Designing a nanobody against a DUF2533 protein

We begin with a 126-residue nanobody that sits against helices and a neighbouring loop of its target, a DUF2533 domain-containing protein from Bacillales. Every structure and binding effect here is computed, and none is measured.

The starting nanobody is: QVQLVESGGGLVQAGGSLRLSCAASGLFILLANMAWFRRAPGKEREFVAAIRVSSGSTYYADSVKGRFTISRDHAKNTVSLQMNSLRPEDTAVYYCAADLSGSYLAHDSDDAYDYWGQGTRVTVSA

The target is: MSVHHALTEHAKKLNTRITRFLELDAKREAFIEEALSLSKAGKAFSTEKINEVTEEINQLARQGIVPSRKLVTAEMVEEYAGRTK

Structure prediction before any mutation:
């Protein structure tokens, strides 16, 4: 395997990882918005879907380049939903 | 080491425009939630605008909605704030902020952002 072939394969892996991170982070964001909307309406919500995606993001982050995300608790959702904005 | 450096501030007459720029080093803005905050003399820092890393969704404080536009340039690794129809009330030091930790729950809270620039001063004269 030549040096230029190895560099090309490395670049493909990084691009795939970044693309997957962006997909997962958008999905996580959508689940957070859903939970906030339910909380603001005084309805039951869950952080389970948020944190399933968060764990998937964090698996990618172990490989480097992409950032990790914090797990989201129900208390965090309630606090932010209760803020004026 | 992450650094955010704002530029483009200055003195402008009411009704005028300015474009602020924030150059990032030590992070890729395509992987970070980015925002602008401002602090007027004697006041607390307040949210101005945010852009989400993955969705590209933008958010604006009510006081600037329709006048300010946040945007990103991945090639230059910069985030910008286009400020139109400026008012004396927009006079402030403007700060660029980045969220890499994923404290997304409150895009308009300053505790959601890990990294901050030193600011650029905007003065809008009557």
């Amino acid at each position: 395997m030549s040096v230029h072939h190895a560099l090309t394969e490395h670049a493909k892996k990084l691009n795939t990882r970044i693309t997957r991170f962006l997909e997962l982070d958008a999905k996580r964001e959508a689940f957070i918005e859903e939970a906030l909307s339910l909380s603001k309406a005084g309805k039951a919500f869950s952080t389970e879907k948020i944190n399933e995606v968060t764990e998937e993001i964090n698996q990618l982050a172990r490989q480097g380049i992409v950032p990790s995300r914090k797990l989201v608790t129900a208390e965090m959702v309630e606090e932010y939903a209760g803020r004026t904005k | 080491q992450v650094q955010l450096v704002e530029s483009g501030g200055g003195l402008v007459q009411a009704g005028g425009s300015l474009r602020l720029s924030c150059a990032a080093s030590g992070l890729f803005i395509l992987l970070a939630n980015m925002a602008w905050f401002r602090r007027a003399p004697g006041k607390e820092r307040e949210f101005v605008a945010a852009i989400r890393v993955s969705s590209g969704s933008t958010y604006y404080a009510d006081s600037v909605k329709g006048r300010f536009t946040i945007s990103r340039d991945h090639a230059k690794n910069t985030v910008s704030l286009q400020m139109n129809s400026l008012r004396p009330e927009d006079t402030a030091v403007y700060y660029c902020a980045a969220d890499l930790s994923g404290s997304y729950l409150a895009h308009d809270s300053d505790d959601a952002y890990d990294y901050w620039g030193q600011g650029t001063r905007v003065t809008v004269s009557a």

Numbering runs sequentially along each chain, without an antibody scheme. All three binding loops take part. In CDR1, L31 rests on a nonpolar patch of target F21, V66 and P67. In CDR2, R52, S54 and S55 face a helix carrying the target's acidic D25 and E29. In CDR3, Y104 lies against target E29, I32 and E33, while L105 nestles among target I32, M76 and Y80.

Trial 1. We start with L100Q in CDR3, and predicted binding is essentially unchanged. Glutamine keeps leucine's backbone hydrogen bond to target R69, which needs no particular side chain. It also leans on target P67, without evident benefit, so leucine stays.

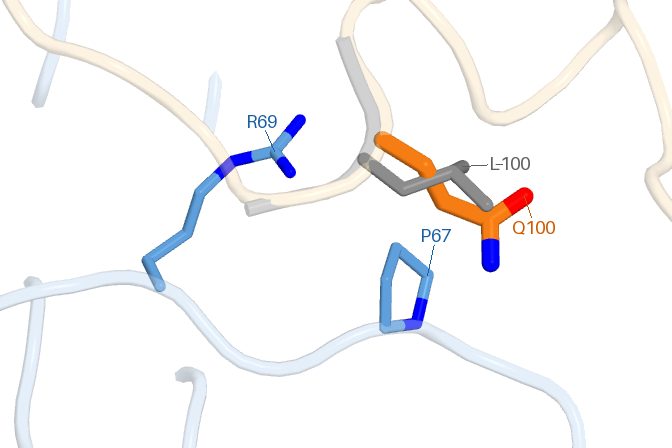
L100Q beside target P67 and R69, with the old side chain gray, the new one orange and target residues blue, as in all close-ups. Throughout, dashed lines are the polar contacts of just the one model drawn; only those that persist from model to model count as bonds in the text.

Trial 2. Y104H, also in CDR3, ranks about level with the start. Tyrosine's packing and its hydrogen bonds to target E29 and E33 disappear. Histidine bonds to target R83 instead, and binder S103 settles against target K70. These gains may offset the losses, and the mutation is not kept.

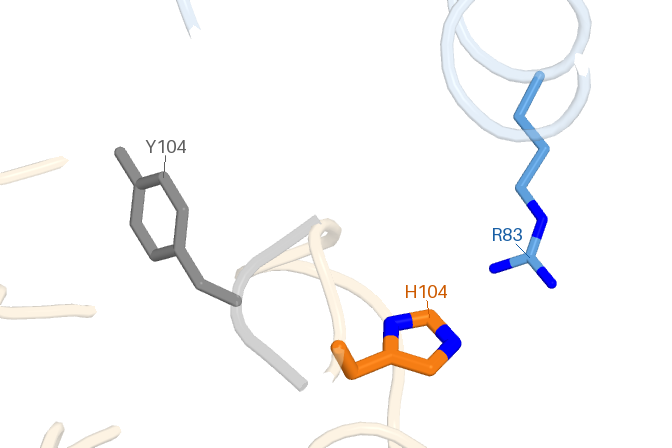
Y104H with target R83, the old binder overlaid on the new pose.

Trial 3. Now take S54R in CDR2, where predicted binding is improved. Serine lies along target L22, D25 and A26, hydrogen bonding to the latter two. Arginine keeps the packing and replaces those bonds with salt bridges to target D25 and E29, so a long, positive side chain seems to suit this acidic patch. Binder R52 loses its own bridge to E29, while binder L105 gains contact with target L36 and V77. We carry S54R forward.

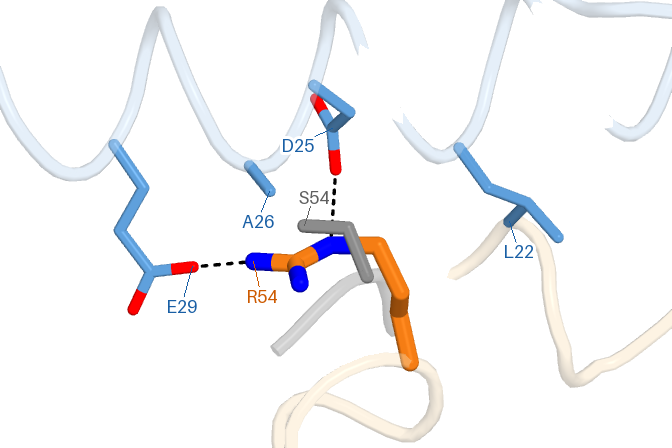
S54R with target L22, D25, A26 and E29.

Trial 4. S101G in CDR3 performs much like the best design so far in silico. Glycine gives up serine's packing against target K70, but the hydrogen bond between their backbones survives, and binder R52 regains its bridge to target E29. The serine side chain appears dispensable, though it stays.

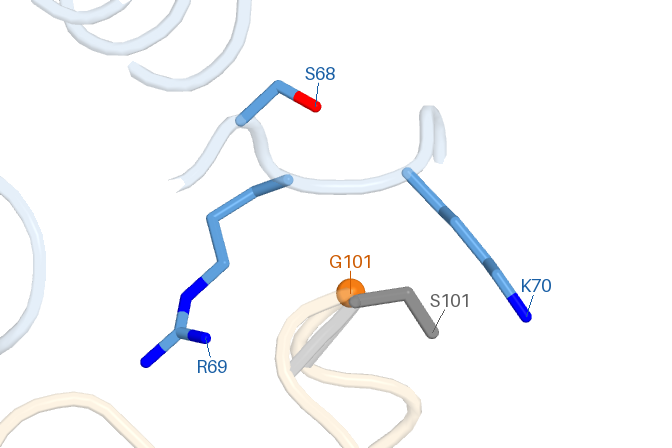
S101G with target S68, R69 and K70.

Trial 5. H107L, further along CDR3, is predicted to destabilize the complex. Histidine both rests against target Y80 and hydrogen bonds to it, whereas leucine has no polar group and finds no lasting partner. Binder L105 also slips from target I32 and V77, suggesting that histidine helps seat the loop. We keep H107.

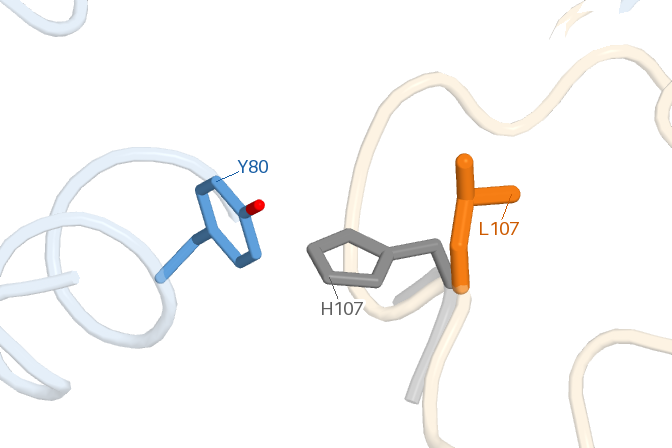
H107L with target Y80.

Trial 6. With L30T in CDR1, predicted binding is about the same. Leucine and the smaller, more polar threonine both touch target L22, so in this arrangement either seems adequate. Leucine remains.

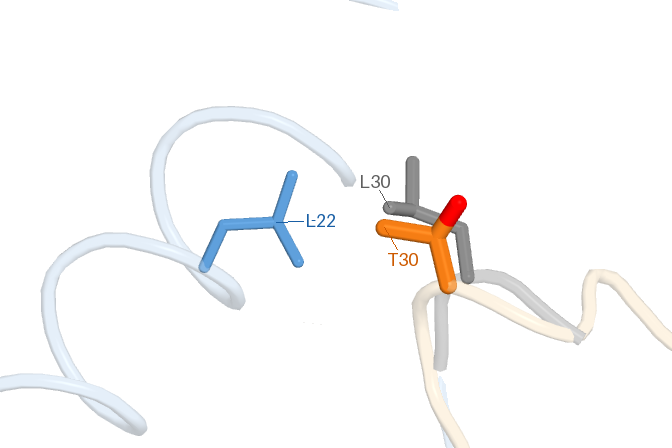
L30T with target L22.

Trial 7. S101F in CDR3 underperforms in silico. Phenylalanine preserves serine's packing and backbone bond with target K70, and binder R52 regains its bridge to target E29. However, hydrogen bonds from binder S103 to target K70 and from binder L105 to target R83 are lost. Since glycine is tolerated here, the ring's bulk may be disturbing the loop. Serine stays.

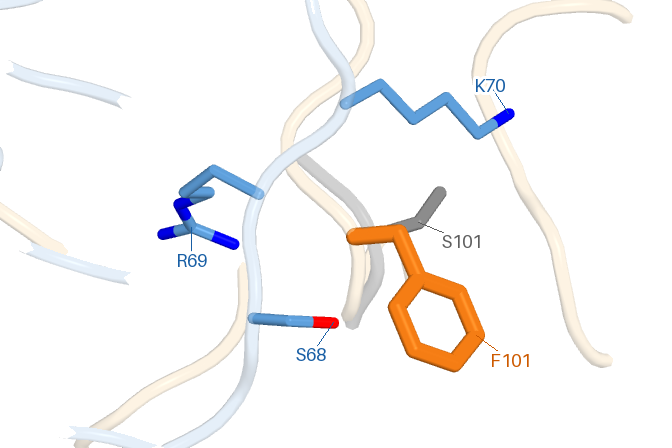
S101F with target S68, R69 and K70.

Trial 8. Back in CDR2, R54Y ranks far lower than the best design so far. Tyrosine has no charge with which to replace arginine's salt bridges to target D25 and E29. That is a plausible cause, but the nanobody can no longer be placed reliably, so we cannot inspect its contacts. Arginine stays.

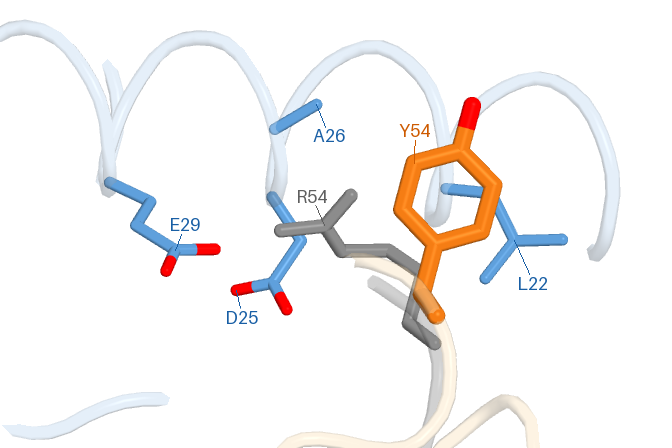
R54Y with target L22, D25, A26 and E29.

Trial 9. L31S in CDR1 sharply reduces predicted binding. Leucine covers target F21 and P67 while its backbone bonds to target R69. A small, polar serine would probably cover that greasy surface poorly, although the mutant's position is too uncertain to tell. We retain leucine.

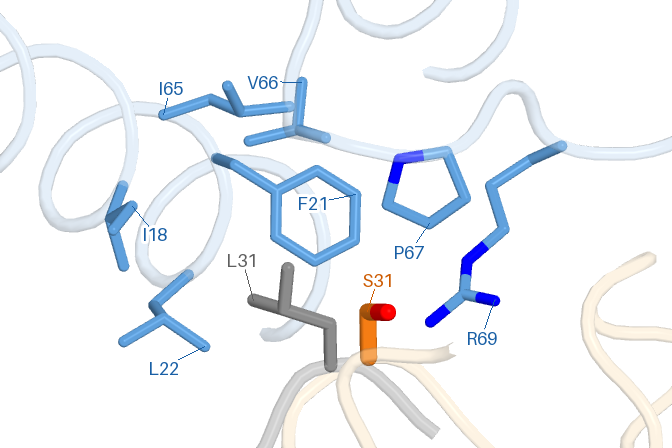
L31S with target I18, F21, L22, I65, V66, P67 and R69.

Trial 10. L100Y in CDR3 leaves predicted binding roughly unchanged. The ring meets target P67, and binder L31 reaches target L22. In exchange, backbone hydrogen bonds from binder positions 100, 101 and 102 to target R69, K70 and R28 are lost. It looks like an even trade, and it is not carried forward.

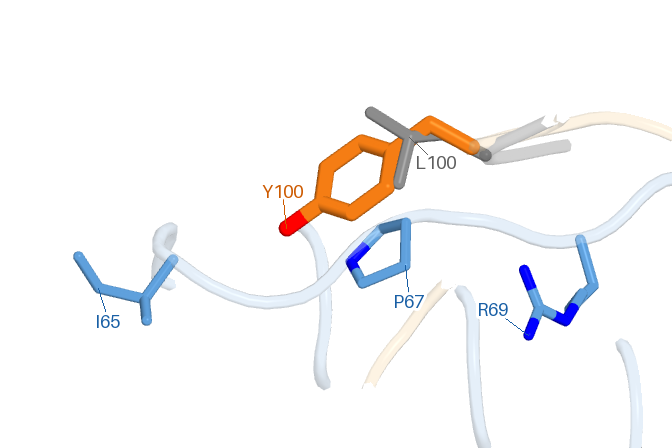
L100Y with target I65, P67 and R69.

Trial 11. R54M in CDR2 is predicted to destabilize the complex greatly. Methionine is long and flexible like arginine, but cannot form its salt bridges to target D25 and E29. No trustworthy binding arrangement emerges, so we can only infer that length is a poor substitute for charge. Arginine remains.

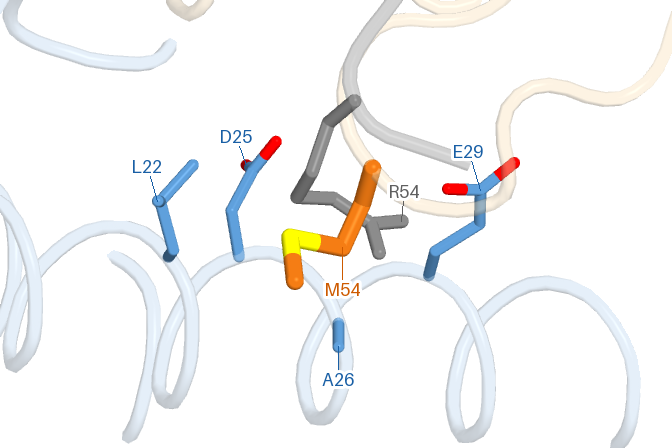
R54M with target L22, D25, A26 and E29.

Trial 12. Next is D108A in CDR3, which ranks lower. Aspartate pairs with the positive charge of target R83, while alanine makes no persistent contact. Neighbouring binder H107 also loses its hydrogen bond to target Y80, so the salt bridge may steady this whole stretch. We keep aspartate.

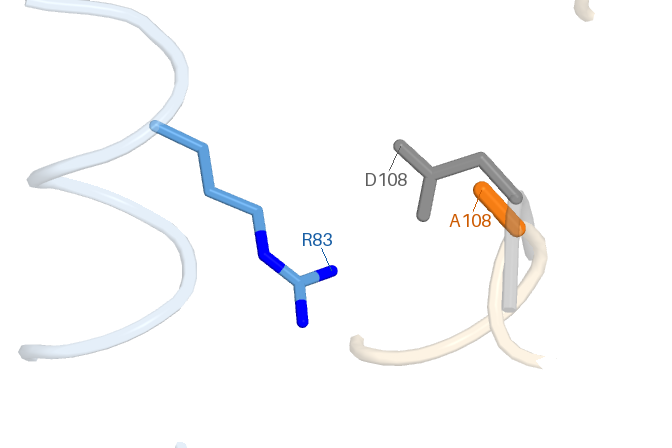
D108A with target R83.

Trial 13. One position along, S109R outperforms the best design so far in silico. Serine has no regular partner, but the longer arginine reaches target E79 and forms a salt bridge. It also comes close to the positive target R83, a repulsion that the new attraction apparently outweighs. S109R joins S54R.

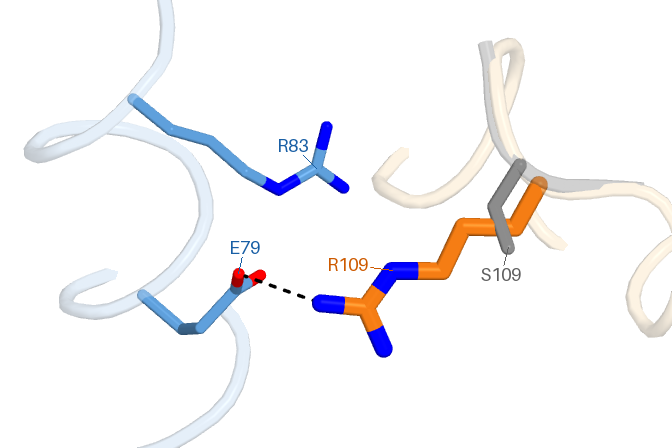
S109R with target E79 and R83.

Trial 14. With S55L in CDR2, predicted binding is greatly reduced. Serine donates a hydrogen bond to target E29, whereas leucine merely presses against it, and binder L100 loses touch with target P67. Crowding a charged group with hydrocarbon while removing its polar partner is probably costly. Serine stays.

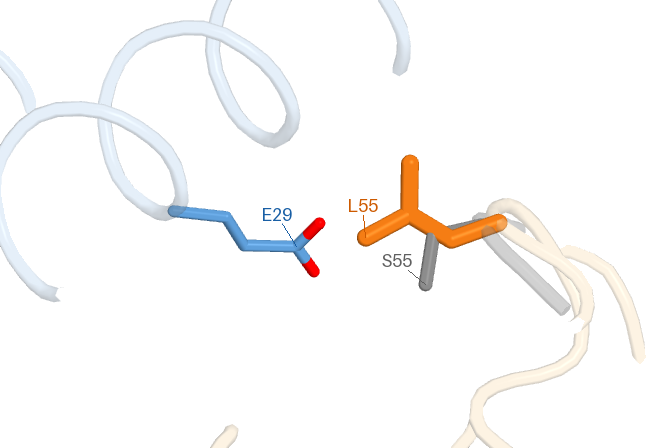
S55L with target E29.

Trial 15. N33G in CDR1 ranks higher. Neither asparagine nor glycine holds a contact with the target, but their neighbours rearrange. Binder L30 leaves target L22 for F21, V66 and P67, while binder L31 gives up target F21 and P67. Glycine's backbone freedom may let the loop fit this patch more comfortably. We carry N33G forward with both arginines.

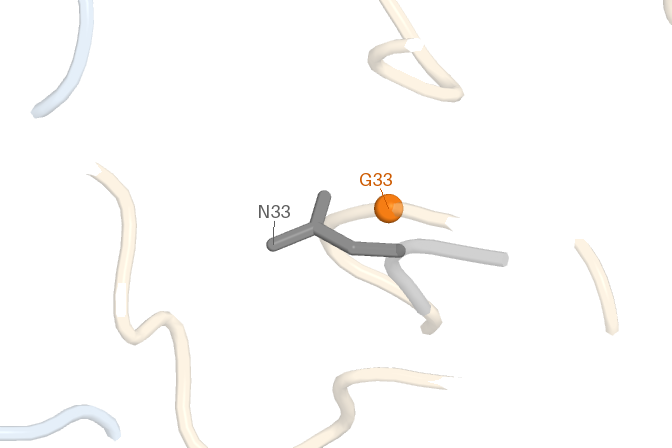
N33G, with no target residue near enough to draw.

Trial 16. R54V in CDR2 underperforms by a wide margin in silico. Valine touches target L22 and A26, but the salt bridges to target D25 and E29 are gone, and binder L30 and L31 revert to their earlier packing. As with tyrosine and methionine, an uncharged, largely nonpolar replacement seems ill suited to these acids. We keep arginine.

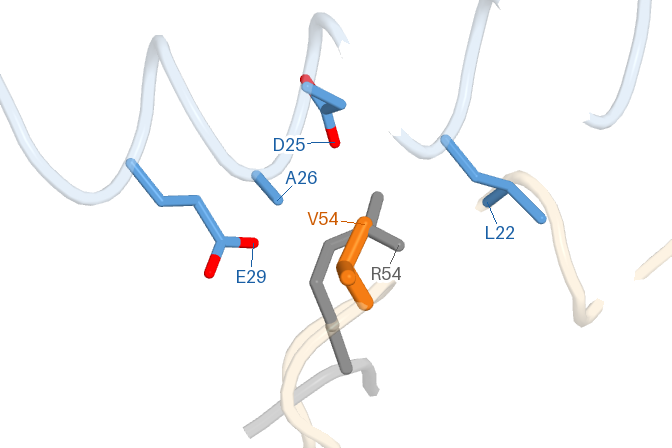
R54V with target L22, D25, A26 and E29.

Trial 17. D108Y in CDR3 ranks far lower. Tyrosine lies against target Y80 and R83, trading the salt bridge with R83 for a hydrogen bond, and the CDR1 leucines again revert. Taken with the alanine result, this suggests that negative charge matters more here than added surface. Aspartate remains.

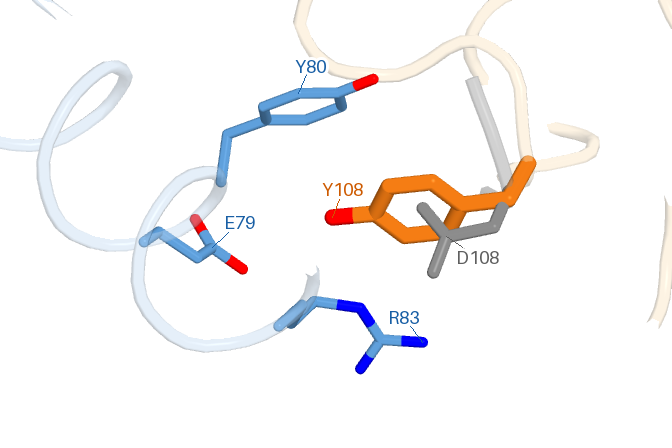
D108Y with target E79, Y80 and R83.

Trial 18. Y59R in CDR2 reduces predicted binding. Tyrosine only grazes target E33 and Y80, while arginine makes a salt bridge to E33. Binder R52 and L31 gain polar contacts too, although binder L30 loses target V66. These mostly attractive changes do not explain the result. Tyrosine stays.

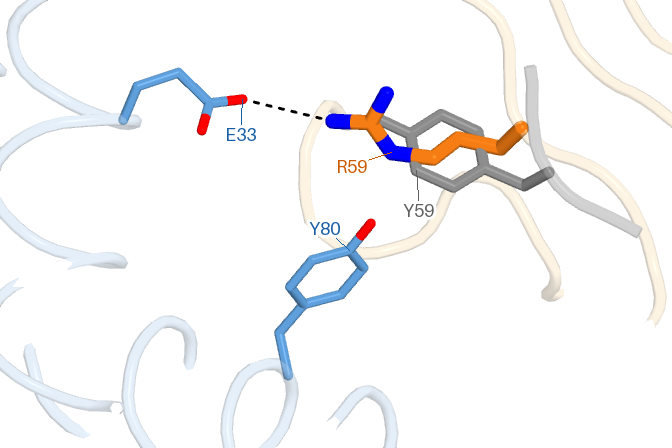
Y59R with target E33 and Y80.

Trial 19. For A32D in CDR1, predicted binding is about unchanged. Alanine just brushes target R69, whereas aspartate sits near the like charges of target D25 and E29. Any repulsion may be weak, or balanced by new packing between binder S101 and target K70. The mutation is not kept.

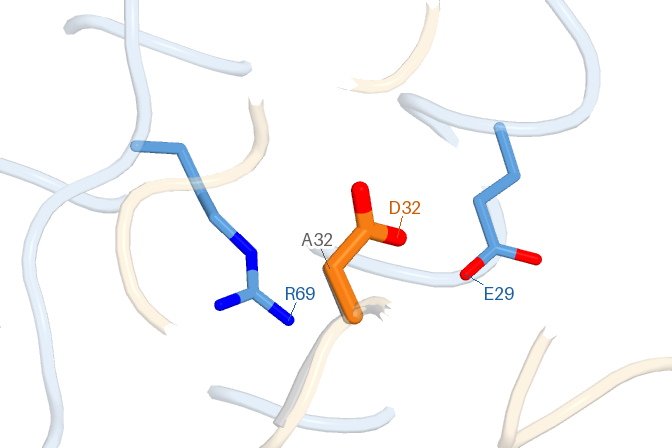
A32D with target E29 and R69.

The best design overall therefore carries N33G, S54R and S109R. It ranks far higher than the start, and its interface is predicted with moderate confidence.

Its sequence is: QVQLVESGGGLVQAGGSLRLSCAASGLFILLAGMAWFRRAPGKEREFVAAIRVRSGSTYYADSVKGRFTISRDHAKNTVSLQMNSLRPEDTAVYYCAADLSGSYLAHDRDDAYDYWGQGTRVTVSA

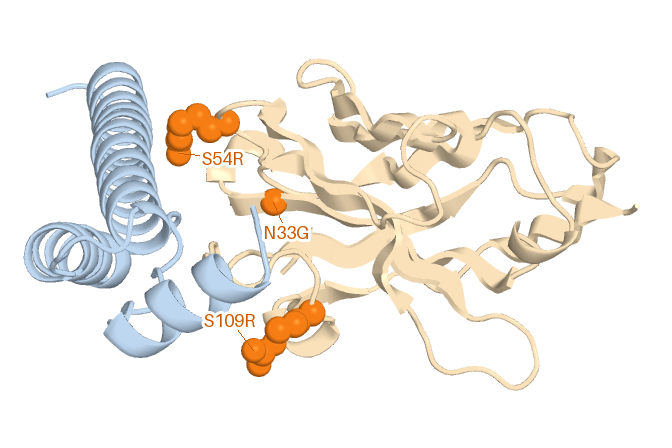
The whole final complex, with the target pale blue, the binder pale orange and side chains that differ from the start as orange spheres.

So what does this target want? At its acidic D25 and E29, the predictions favor arginine at binder position 54 and a small hydrogen bond donor, serine, at 55. Over its F21, V66 and P67, they favor a CDR1 leucine, supplied by L30 once position 33 is glycine.

In CDR3, the modelled interface rests on backbone hydrogen bonds from positions 100 to 102, and on L105 lying among target I32, L36, M76, V77 and Y80. The predictions favor a small residue at binder 101, histidine at 107 against target Y80, and aspartate at 108 opposite target R83. They also favor arginine at binder 109, although its bridge to target E79 is absent from the final model.

What they disfavor is bulk at binder 101, and nonpolar or aromatic substitutes for the polar partners at 54, 55, 107 and 108. And as binder position 59 shows, an extra salt bridge does not by itself guarantee better predicted binding.